The target is a DUF1840 domain-containing protein from Pseudomonadota, and the sequence used here may be a single domain of it. Its binding site combines a helical stretch, hydrophobic strand residues and a partly acidic loop. The binder is a nanobody (VHH) of 122 residues.

Target sequence: MLVTFKCKACGNVLMFGDVARQMLSMMGHCENIPGALEAEEVPDALANLKAAAQKIHQDEQAMKNQGDNQQPETEVDDVGSLDYEPVVSLHTRATPLIEMLEIAARENCYVMWQEG

Starting design: QVQLVETGGGLVQPGGSLRLSCTASGFTISRNNMYWVRQAPGKGLEWLSGIGARRGRTSYARSVKGRFTISRDNAKNTLYLQMNSLQPDDTAVYFCVKESVDEERDHYSLYWGQGTQVTVSS

Predicted starting complex, target first:
């Protein structure tokens, strides 16, 4: 599944469905697609996403230093569980959405997402 | 310079088959996750299939599973989509897609080819 995040104040952000669900979870939102954040909800969602992305980055650095073997979930109806080796990390994948939420918070705009 | 060029689209009758090709330059296709996406007239983007870097795991949307096959030829740096049992609902522009990262700006995005038109009509 391909998910499009939209905000009137900036360009669209596209990501694959299981990555999009992880972003929604990191924002503290249910993983339903389609969905929306009201303008009033955006600042908290932004803060949550930033904190979660930073924690993932720190955990990835700790695993790289320790050499841990991490097994991602491999159940696949969507693209996001392909073998990503070496993989663009979740914190890097979050960057365009973080930028969108920053703009939406400043402009007091809602954000929505949908399949396709 | 990264470039994706799709070919192989055209007009085909219902029940027919086509093979799309996507020739990549400026990067090595086997070291990247690669995807096929389509857009039907007046519709949103629909992910169809992906093939993973290195090991080449494949994945398919339910709408095309069993009819479409993604593959690659690493020597030709080319991605393929074999499309069988085509129906009018498969009429769309088909895009080859690559994940892209600007490491200096830590910026993730998708890189798209120009697309190739597939029309299924009797």
């Amino acid at each position: 599944m391909l998910v499009t995040f939209k905000c009137k104040a900036c360009g669209n952000v596209l990501m694959f469905g299981d990555v999009a669900r992880q972003m929604l979870s990191m924002m503290g939102h249910c993983e339903n697609i389609p969905g929306a954040l009201e303008a009033e909800e955006v600042p908290d969602a932004l803060a949550n996403l930033k904190a979660a992305a930073q924690k993932i980055h720190q955990d990835e650095q700790a695993m790289k230093n320790q050499g841990d073997n991490q097994q991602p979930e491999t159940e696949v109806d969507d693209v996001g569980s392909l073998d990503y080796e070496p993989v663009v990390s979740l914190h890097t994948r979050a960057t365009p959405l973080i930028e969108m939420l920053e703009i939406a918070a400043r402009e007091n705009c809602y954000v929505m997402w949908q399949e396709g | 310079q990264v470039q994706l060029v799709e070919t192989g689209g055209g007009l085909v009758q219902p029940g027919g088959s086509l093979r799309l090709s996507c020739t990549a330059s400026g990067f090595t296709i086997s070291r990247n996750n690669m995807y096929w996406v389509r857009q039907a007239p007046g519709k949103g983007l629909e992910w169809l299939s992906g093939i993973g870097a290195r090991r080449g795991r494949t994945s398919y949307a339910r709408s095309v599973k069993g009819r479409f096959t993604i593959s690659r030829d690493n020597a030709k740096n080319t991605l393929y989509l074999q499309m069988n049992s085509l129906q009018p609902d498969d009429t769309a522009v088909y895009f080859c897609v690559k994940e892209s990262v600007d490491e200096e700006r830590d910026h993730y995005s998708l890189y798209w080819g120009q697309g190739t038109q597939v029309t299924v009509s009797s």

Residues are numbered sequentially along each chain, not by an antibody scheme. All structures and binding effects described here are computed, not measured.

At the start, the binder's CDR3 meets target Val88, Thr92, Arg93 and Thr95, with a salt bridge from binder Glu99 to Arg93. CDR1 and CDR2 lie along the target loop from Leu82 to Glu85, while framework residues cover target Leu2 and Phe16. Each trial changes the best design so far, called the parent.

## Trial 1: Leu110 to Ile

Binder Leu110, in CDR3, only grazes target Leu14. By the model's reckoning, the Ile variant is about as good a binder as the parent, and it is not kept.

Ile110 packs against target Leu14 and Phe16, and binder Tyr108 gains contact with target Pro96. These added contacts bring no evident benefit.

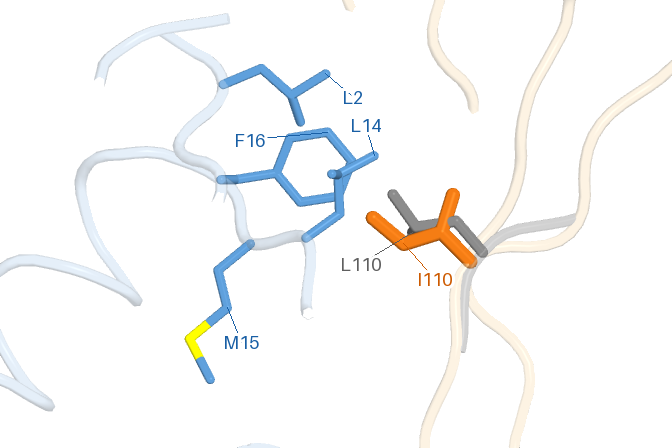
Leu110 to Ile, with the old side chain gray, the new one orange, and target Leu2, Leu14, Met15 and Phe16 blue. In every panel, a dashed line is a polar contact in that particular model; the text goes by what most predictions agree on, which may be fewer bonds.

## Trial 2: His107 to Tyr

Binder His107, also in CDR3, makes only glancing contact with target Glu99. Following the change to Tyr, the complex shows greatly improved predicted binding, and this variant becomes the parent.

Tyr107 rests on target Thr95, Pro96 and Glu99 and hydrogen-bonds to that glutamate. A backbone hydrogen bond to Thr95 now comes from binder Tyr108 instead of Asp106. The longer aromatic side chain probably covers helix surface that histidine leaves open while also reaching a polar partner.

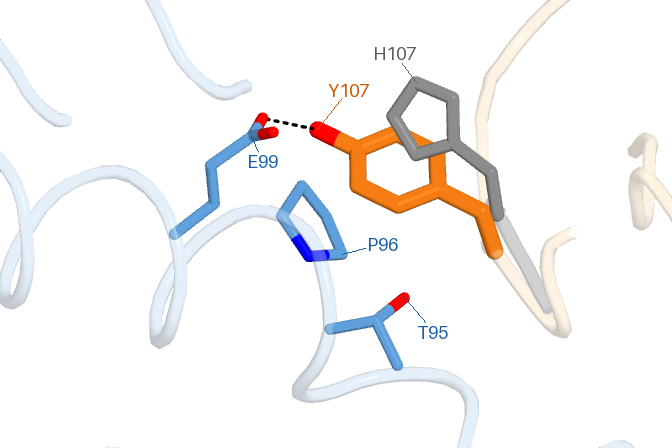
His107 to Tyr beside target Thr95, Pro96 and Glu99.

## Trial 3: Arg57 to Ile and Asp106 to Leu

Binder Arg57 in CDR2 brushes target Leu82, and Asp106 in CDR3 hydrogen-bonds to target Thr92. According to the structural model, making both hydrophobic decreases binding, so the parent stays.

The binder shifts, placing Ile57 against target Asp83 and Leu106 against target His91. The backbone bond to target Thr95 passes from Tyr108 to Leu106. Losing the Thr92 hydrogen bond may be the cost, though neither change is tested alone.

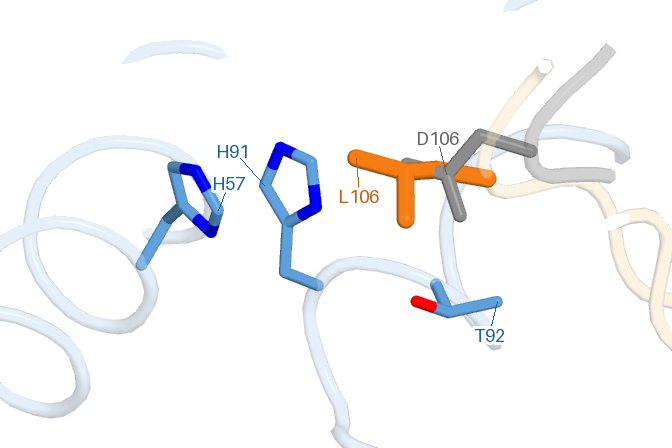
Asp106 to Leu with target His57, His91 and Thr92.

## Trial 4: Arg31 to Asp

Binder Arg31, in CDR1, sits just within reach of target Glu85. Introducing Asp leaves predicted affinity about the same, and the change is set aside.

The binder repositions, and Asp31 only skims target Pro86. Tolerance of a charge reversal suggests a peripheral position.

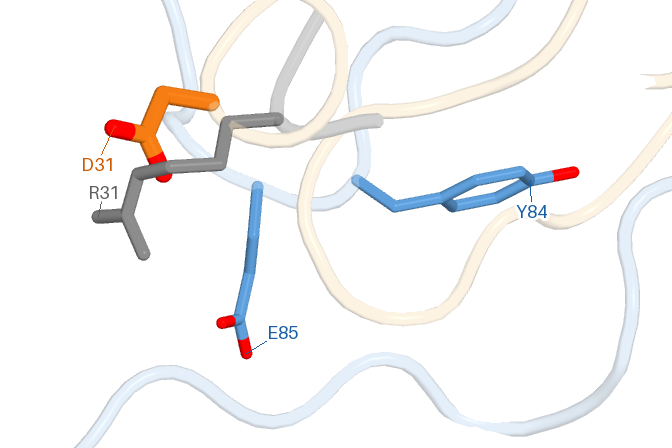
Arg31 to Asp near target Tyr84 and Glu85.

## Trial 5: Arg57 to Ser and Tyr107 to Ser

Binder Arg57 lightly touches target Leu82, while Tyr107 covers target Thr95, Pro96 and Glu99. The takeaway for the two serines is that predicted binding deteriorates, and neither is kept.

Ser57 remains marginal, and Ser107 hardly reaches target Thr92. Binder Tyr108 also loses its backbone bond to Thr95. The uncovered helix is the likelier cause, although this pair cannot establish that.

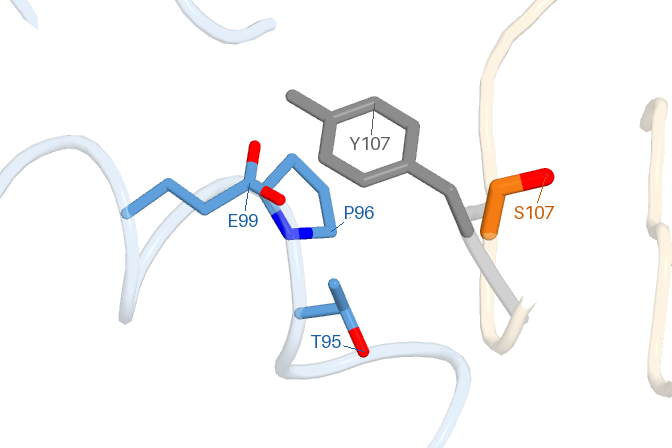
Tyr107 to Ser with target Thr95, Pro96 and Glu99.

## Trial 6: Ile51 to Trp

Binder Ile51, in CDR2, has faint contact with target Leu82. The Trp variant is predicted to bind about as well as the parent, which is retained.

Trp51 finds no lasting contact with the target, so its extra bulk apparently adds nothing to the interface.

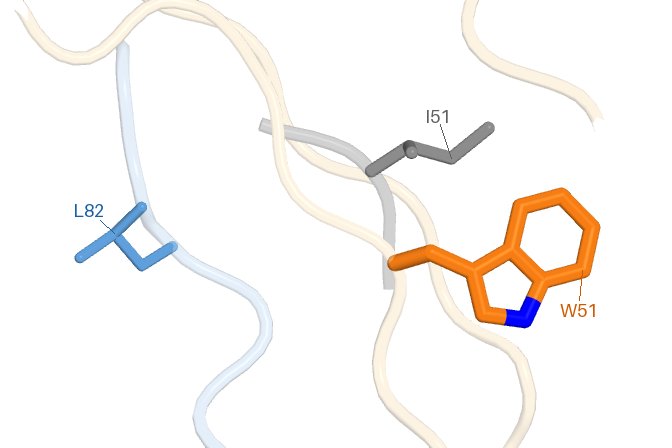
Ile51 to Trp near target Leu82.

## Trial 7: Tyr108 to Gln

Binder Tyr108, in CDR3, lies against target Val88, Thr92 and Arg93, hydrogen-bonds to Arg93 and makes a backbone bond to Thr95. By the model's reckoning, the Gln variant is a far weaker binder than the parent, and it is dropped.

The variant cannot be placed reliably on the target, so its contacts are unknown. Glutamine can form hydrogen bonds, but probably cannot replace the ring's broad packing surface.

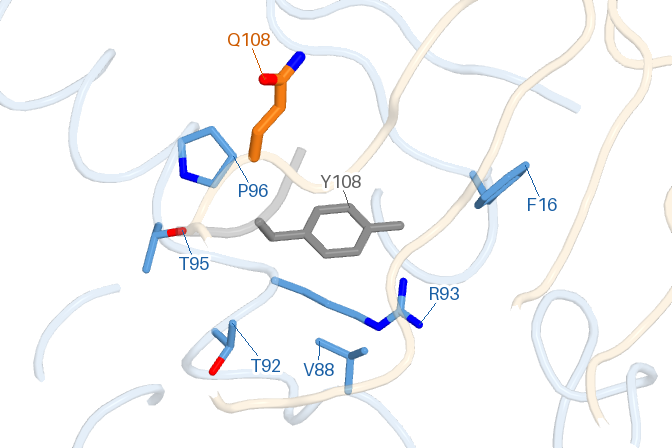
Tyr108 to Gln, overlaid on the parent's pose, with target Val88, Thr92, Arg93 and Thr95.

## Trial 8: Gly52 to Ser

Binder Gly52, in CDR2, just reaches target Leu82. Following the change to Ser, modelled binding is essentially unchanged, and the parent stands.

Ser52 has no consistent target partner, which may explain why the added hydroxyl makes little difference.

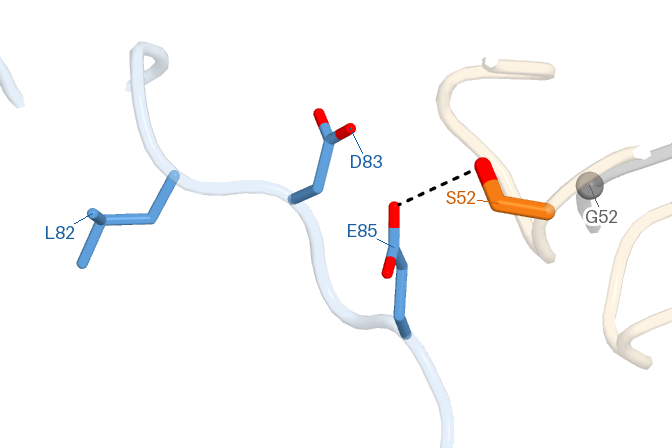
Gly52 to Ser near target Leu82, Asp83 and Glu85.

## Trial 9: Arg54 to Tyr

Binder Arg54, in CDR2, leans on target Asp83 and hydrogen-bonds to its backbone. According to the structural model, Tyr leaves binding largely unaffected, and it is not adopted.

The binder moves, and Tyr54 holds no stable target contact. The arginine's interactions with this loop therefore appear dispensable.

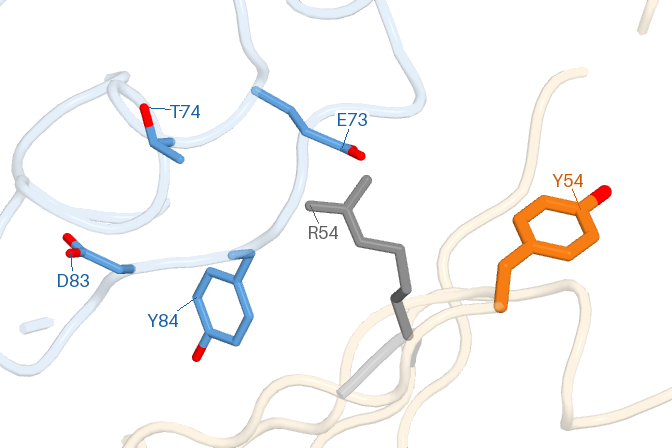
Arg54 to Tyr with target Glu73, Thr74, Asp83 and Tyr84.

## Trial 10: Tyr107 to Leu and Tyr108 to Asp

Together, these binder tyrosines cover target Val88 and the helical residues from Thr92 to Glu99. Introducing Leu and Asp sharply lowers predicted affinity, so both tyrosines stay.

No dependable binding arrangement emerges. Removing both rings probably strips much of CDR3's packing, though the share due to each change is unknown.

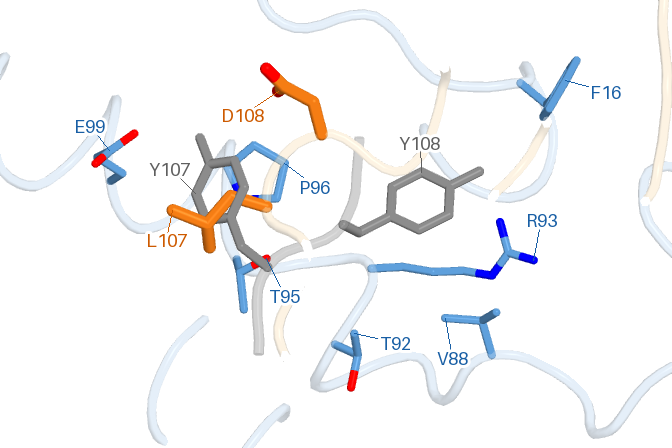
Tyr107 to Leu and Tyr108 to Asp, overlaid on the parent's pose, with target Val88, Thr92, Arg93, Thr95, Pro96 and Glu99.

## Trial 11: Tyr35 to Trp and Arg55 to Gly

Binder Tyr35 in CDR1 packs against target Phe16, and Arg55 in CDR2 grazes target Thr74. For this pair, predicted binding improves, and the variant becomes the parent.

The binder settles differently, with Trp35 still on Phe16 and Gly55 brushing target Asp83. The larger ring may cover the hydrophobic strand better, or glycine may let CDR2 relax. The contacts do not settle which change matters.

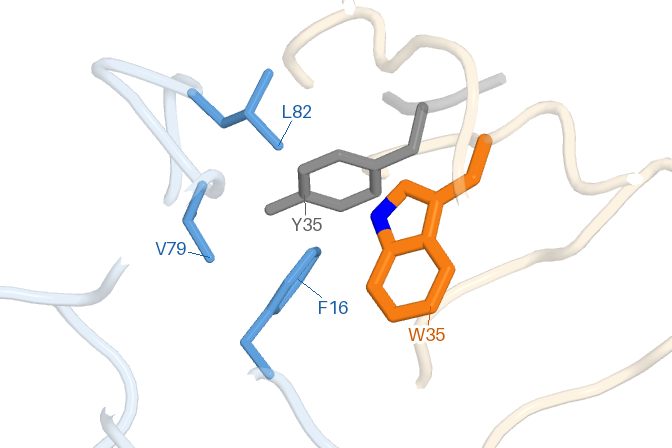
Tyr35 to Trp with target Phe16, Val79 and Leu82.

## Trial 12: Gly50 to Arg and Asp106 to Met

Binder Gly50 in CDR2 scarcely meets target Leu82, while Asp106 now hydrogen-bonds to target His91 and Thr92. The variant is predicted to be a far worse binder than the parent and is discarded.

Arg50 forms a salt bridge with target Glu85 but sits near the like charge of target Arg93. Met106 lies against His91 and gains a backbone bond to target Thr95, without the aspartate's bonds. As the binder shifts, Tyr107 loses its packing on target Thr95 and Pro96 and its hydrogen bond. Repulsion, lost polar bonds or both may be responsible.

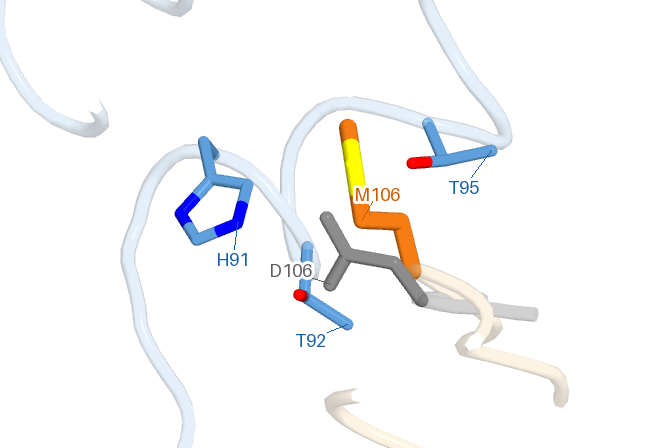
Asp106 to Met with target His91, Thr92 and Thr95.

## Trial 13: Tyr107 to Ser

Binder Tyr107, which spans target Thr95, Pro96 and Glu99, here changes alone. By the model's reckoning, the Ser variant binds far more weakly than the parent, and it is not kept.

Ser107 only skims target Thr92, the binder moves, and Tyr108 loses its backbone bond to Thr95. A new salt bridge from binder Arg54 to target Glu85 does not compensate. Serine keeps a hydroxyl but seems to lack the necessary reach and surface.

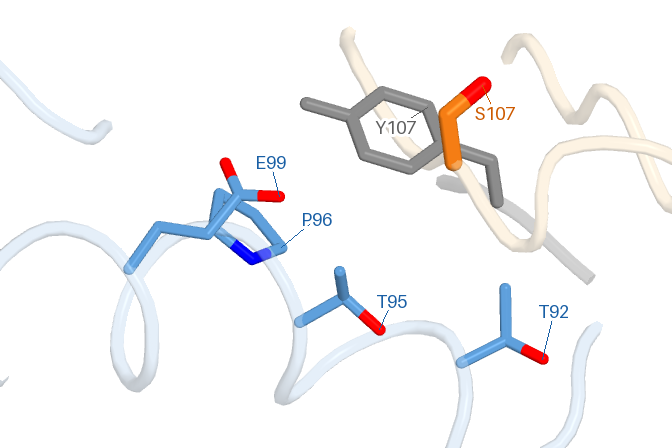
Tyr107 to Ser with target Thr92, Thr95, Pro96 and Glu99.

## Trial 14: Tyr107 to Arg

Binder Tyr107 both packs against the helix and hydrogen-bonds to target Glu99. Following the change to Arg, the complex shows severely impaired predicted binding, so the parent remains.

In a shifted complex, Arg107 forms a salt bridge with that glutamate but lacks the packing on target Thr95 and Pro96. A charge pair appears to be a poor substitute for the ring.

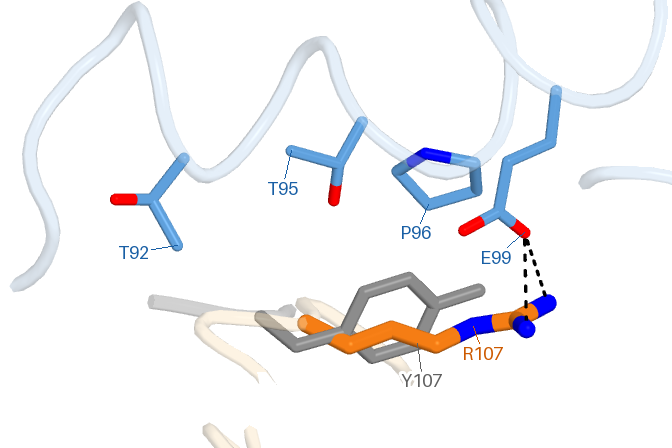
Tyr107 to Arg with target Thr92, Thr95, Pro96 and Glu99.

## Trial 15: Tyr108 to Arg

In this parent, binder Tyr108 contacts target Val88, Thr92, Arg93 and Pro96 and keeps its backbone bond to Thr95. According to the structural model, Arg greatly decreases binding, and it is rejected.

The binder's placement becomes too uncertain to assign contacts. Loss of the ring is a plausible cause, as with glutamine, and a positive charge near target Arg93 may add to it.

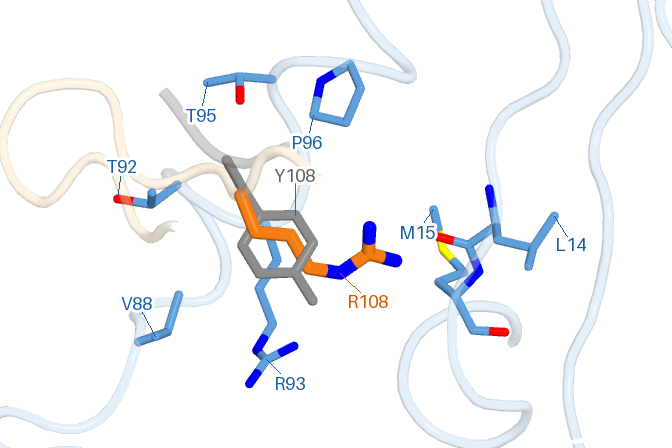
Tyr108 to Arg, overlaid on the parent's pose, with target Val88, Thr92, Arg93 and Pro96.

## Trial 16: Asn33 to His and Glu99 to Ile

Binder Asn33 in CDR1 rests on target Tyr84, and binder Glu99 in CDR3 pairs with target Arg93. Introducing His and Ile lowers predicted affinity, and neither is carried forward.

Both new residues meet target Pro86, and His33 also meets Glu85. The salt bridge is gone, and in the altered pose binder Tyr107 slips off target Thr95 and Pro96. The bridge may help align CDR3, but His33 could also cause the movement.

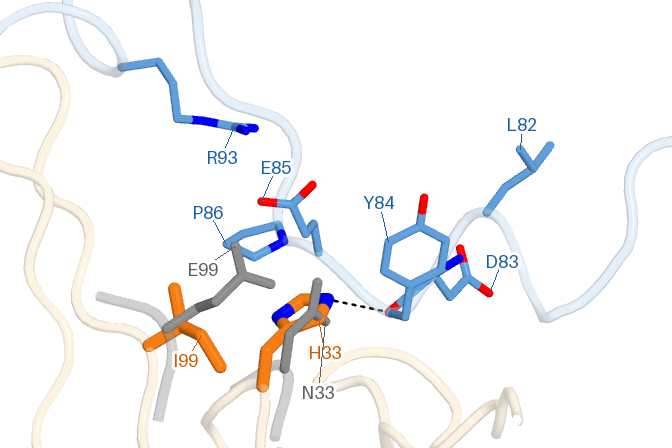
Asn33 to His and Glu99 to Ile with target Tyr84, Glu85, Pro86 and Arg93.

## Trial 17: Tyr108 to Trp

Binder Tyr108 bridges target Val88 and the helical residues Thr92, Arg93 and Pro96. With Trp, predicted binding deteriorates, though less than with Arg, and the parent is kept.

Trp108 preserves the helix contacts and the backbone bond to target Thr95 but loses Val88. An aromatic ring seems to maintain the binding arrangement, with tyrosine the closer fit.

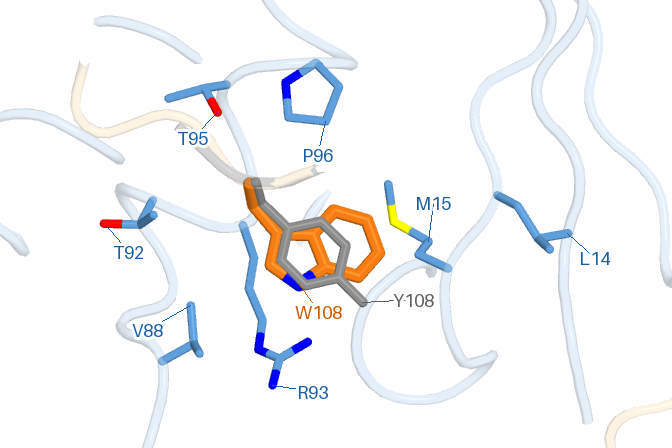
Tyr108 to Trp with target Val88, Thr92, Arg93, Thr95 and Pro96.

## The final design and what the target favors

The best design comes from trial 11 and carries His107 to Tyr, Tyr35 to Trp and Arg55 to Gly. It is predicted to bind far better than the start, with moderate confidence in the modelled interface.

Final design: QVQLVETGGGLVQPGGSLRLSCTASGFTISRNNMWWVRQAPGKGLEWLSGIGARGGRTSYARSVKGRFTISRDNAKNTLYLQMNSLQPDDTAVYFCVKESVDEERDYYSLYWGQGTQVTVSS

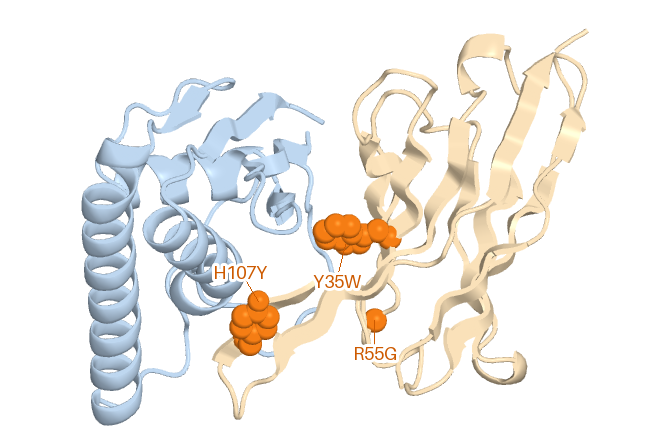
The final complex, with the target pale blue, the binder pale orange and side chains that differ from the start as orange spheres.

The predictions favor tyrosines at binder positions 107 and 108, laid across the target helix. The first covers target Thr95 and Pro96 and hydrogen-bonds to target Glu99, while the second fits among Val88, Thr92, Arg93 and Pro96. Acidic residues at binder 99 and 106 also look worth keeping, for target Arg93 and for His91 and Thr92 respectively, though that evidence comes from paired changes.

On the strands, the favored design covers target Leu2, Leu14 and Phe16 with hydrophobic side chains: binder Trp35, Val37, Leu45, Trp47, Leu110 and Trp112. The benefit of Trp35 is seen only together with Gly55. The single changes tried at binder 31, 51, 52, 54 and 110 make little predicted difference.

The predictions argue against small or charged residues at binder 107, against non-aromatic residues or even tryptophan at 108, and against new salt bridges gained at the expense of packing on the helix.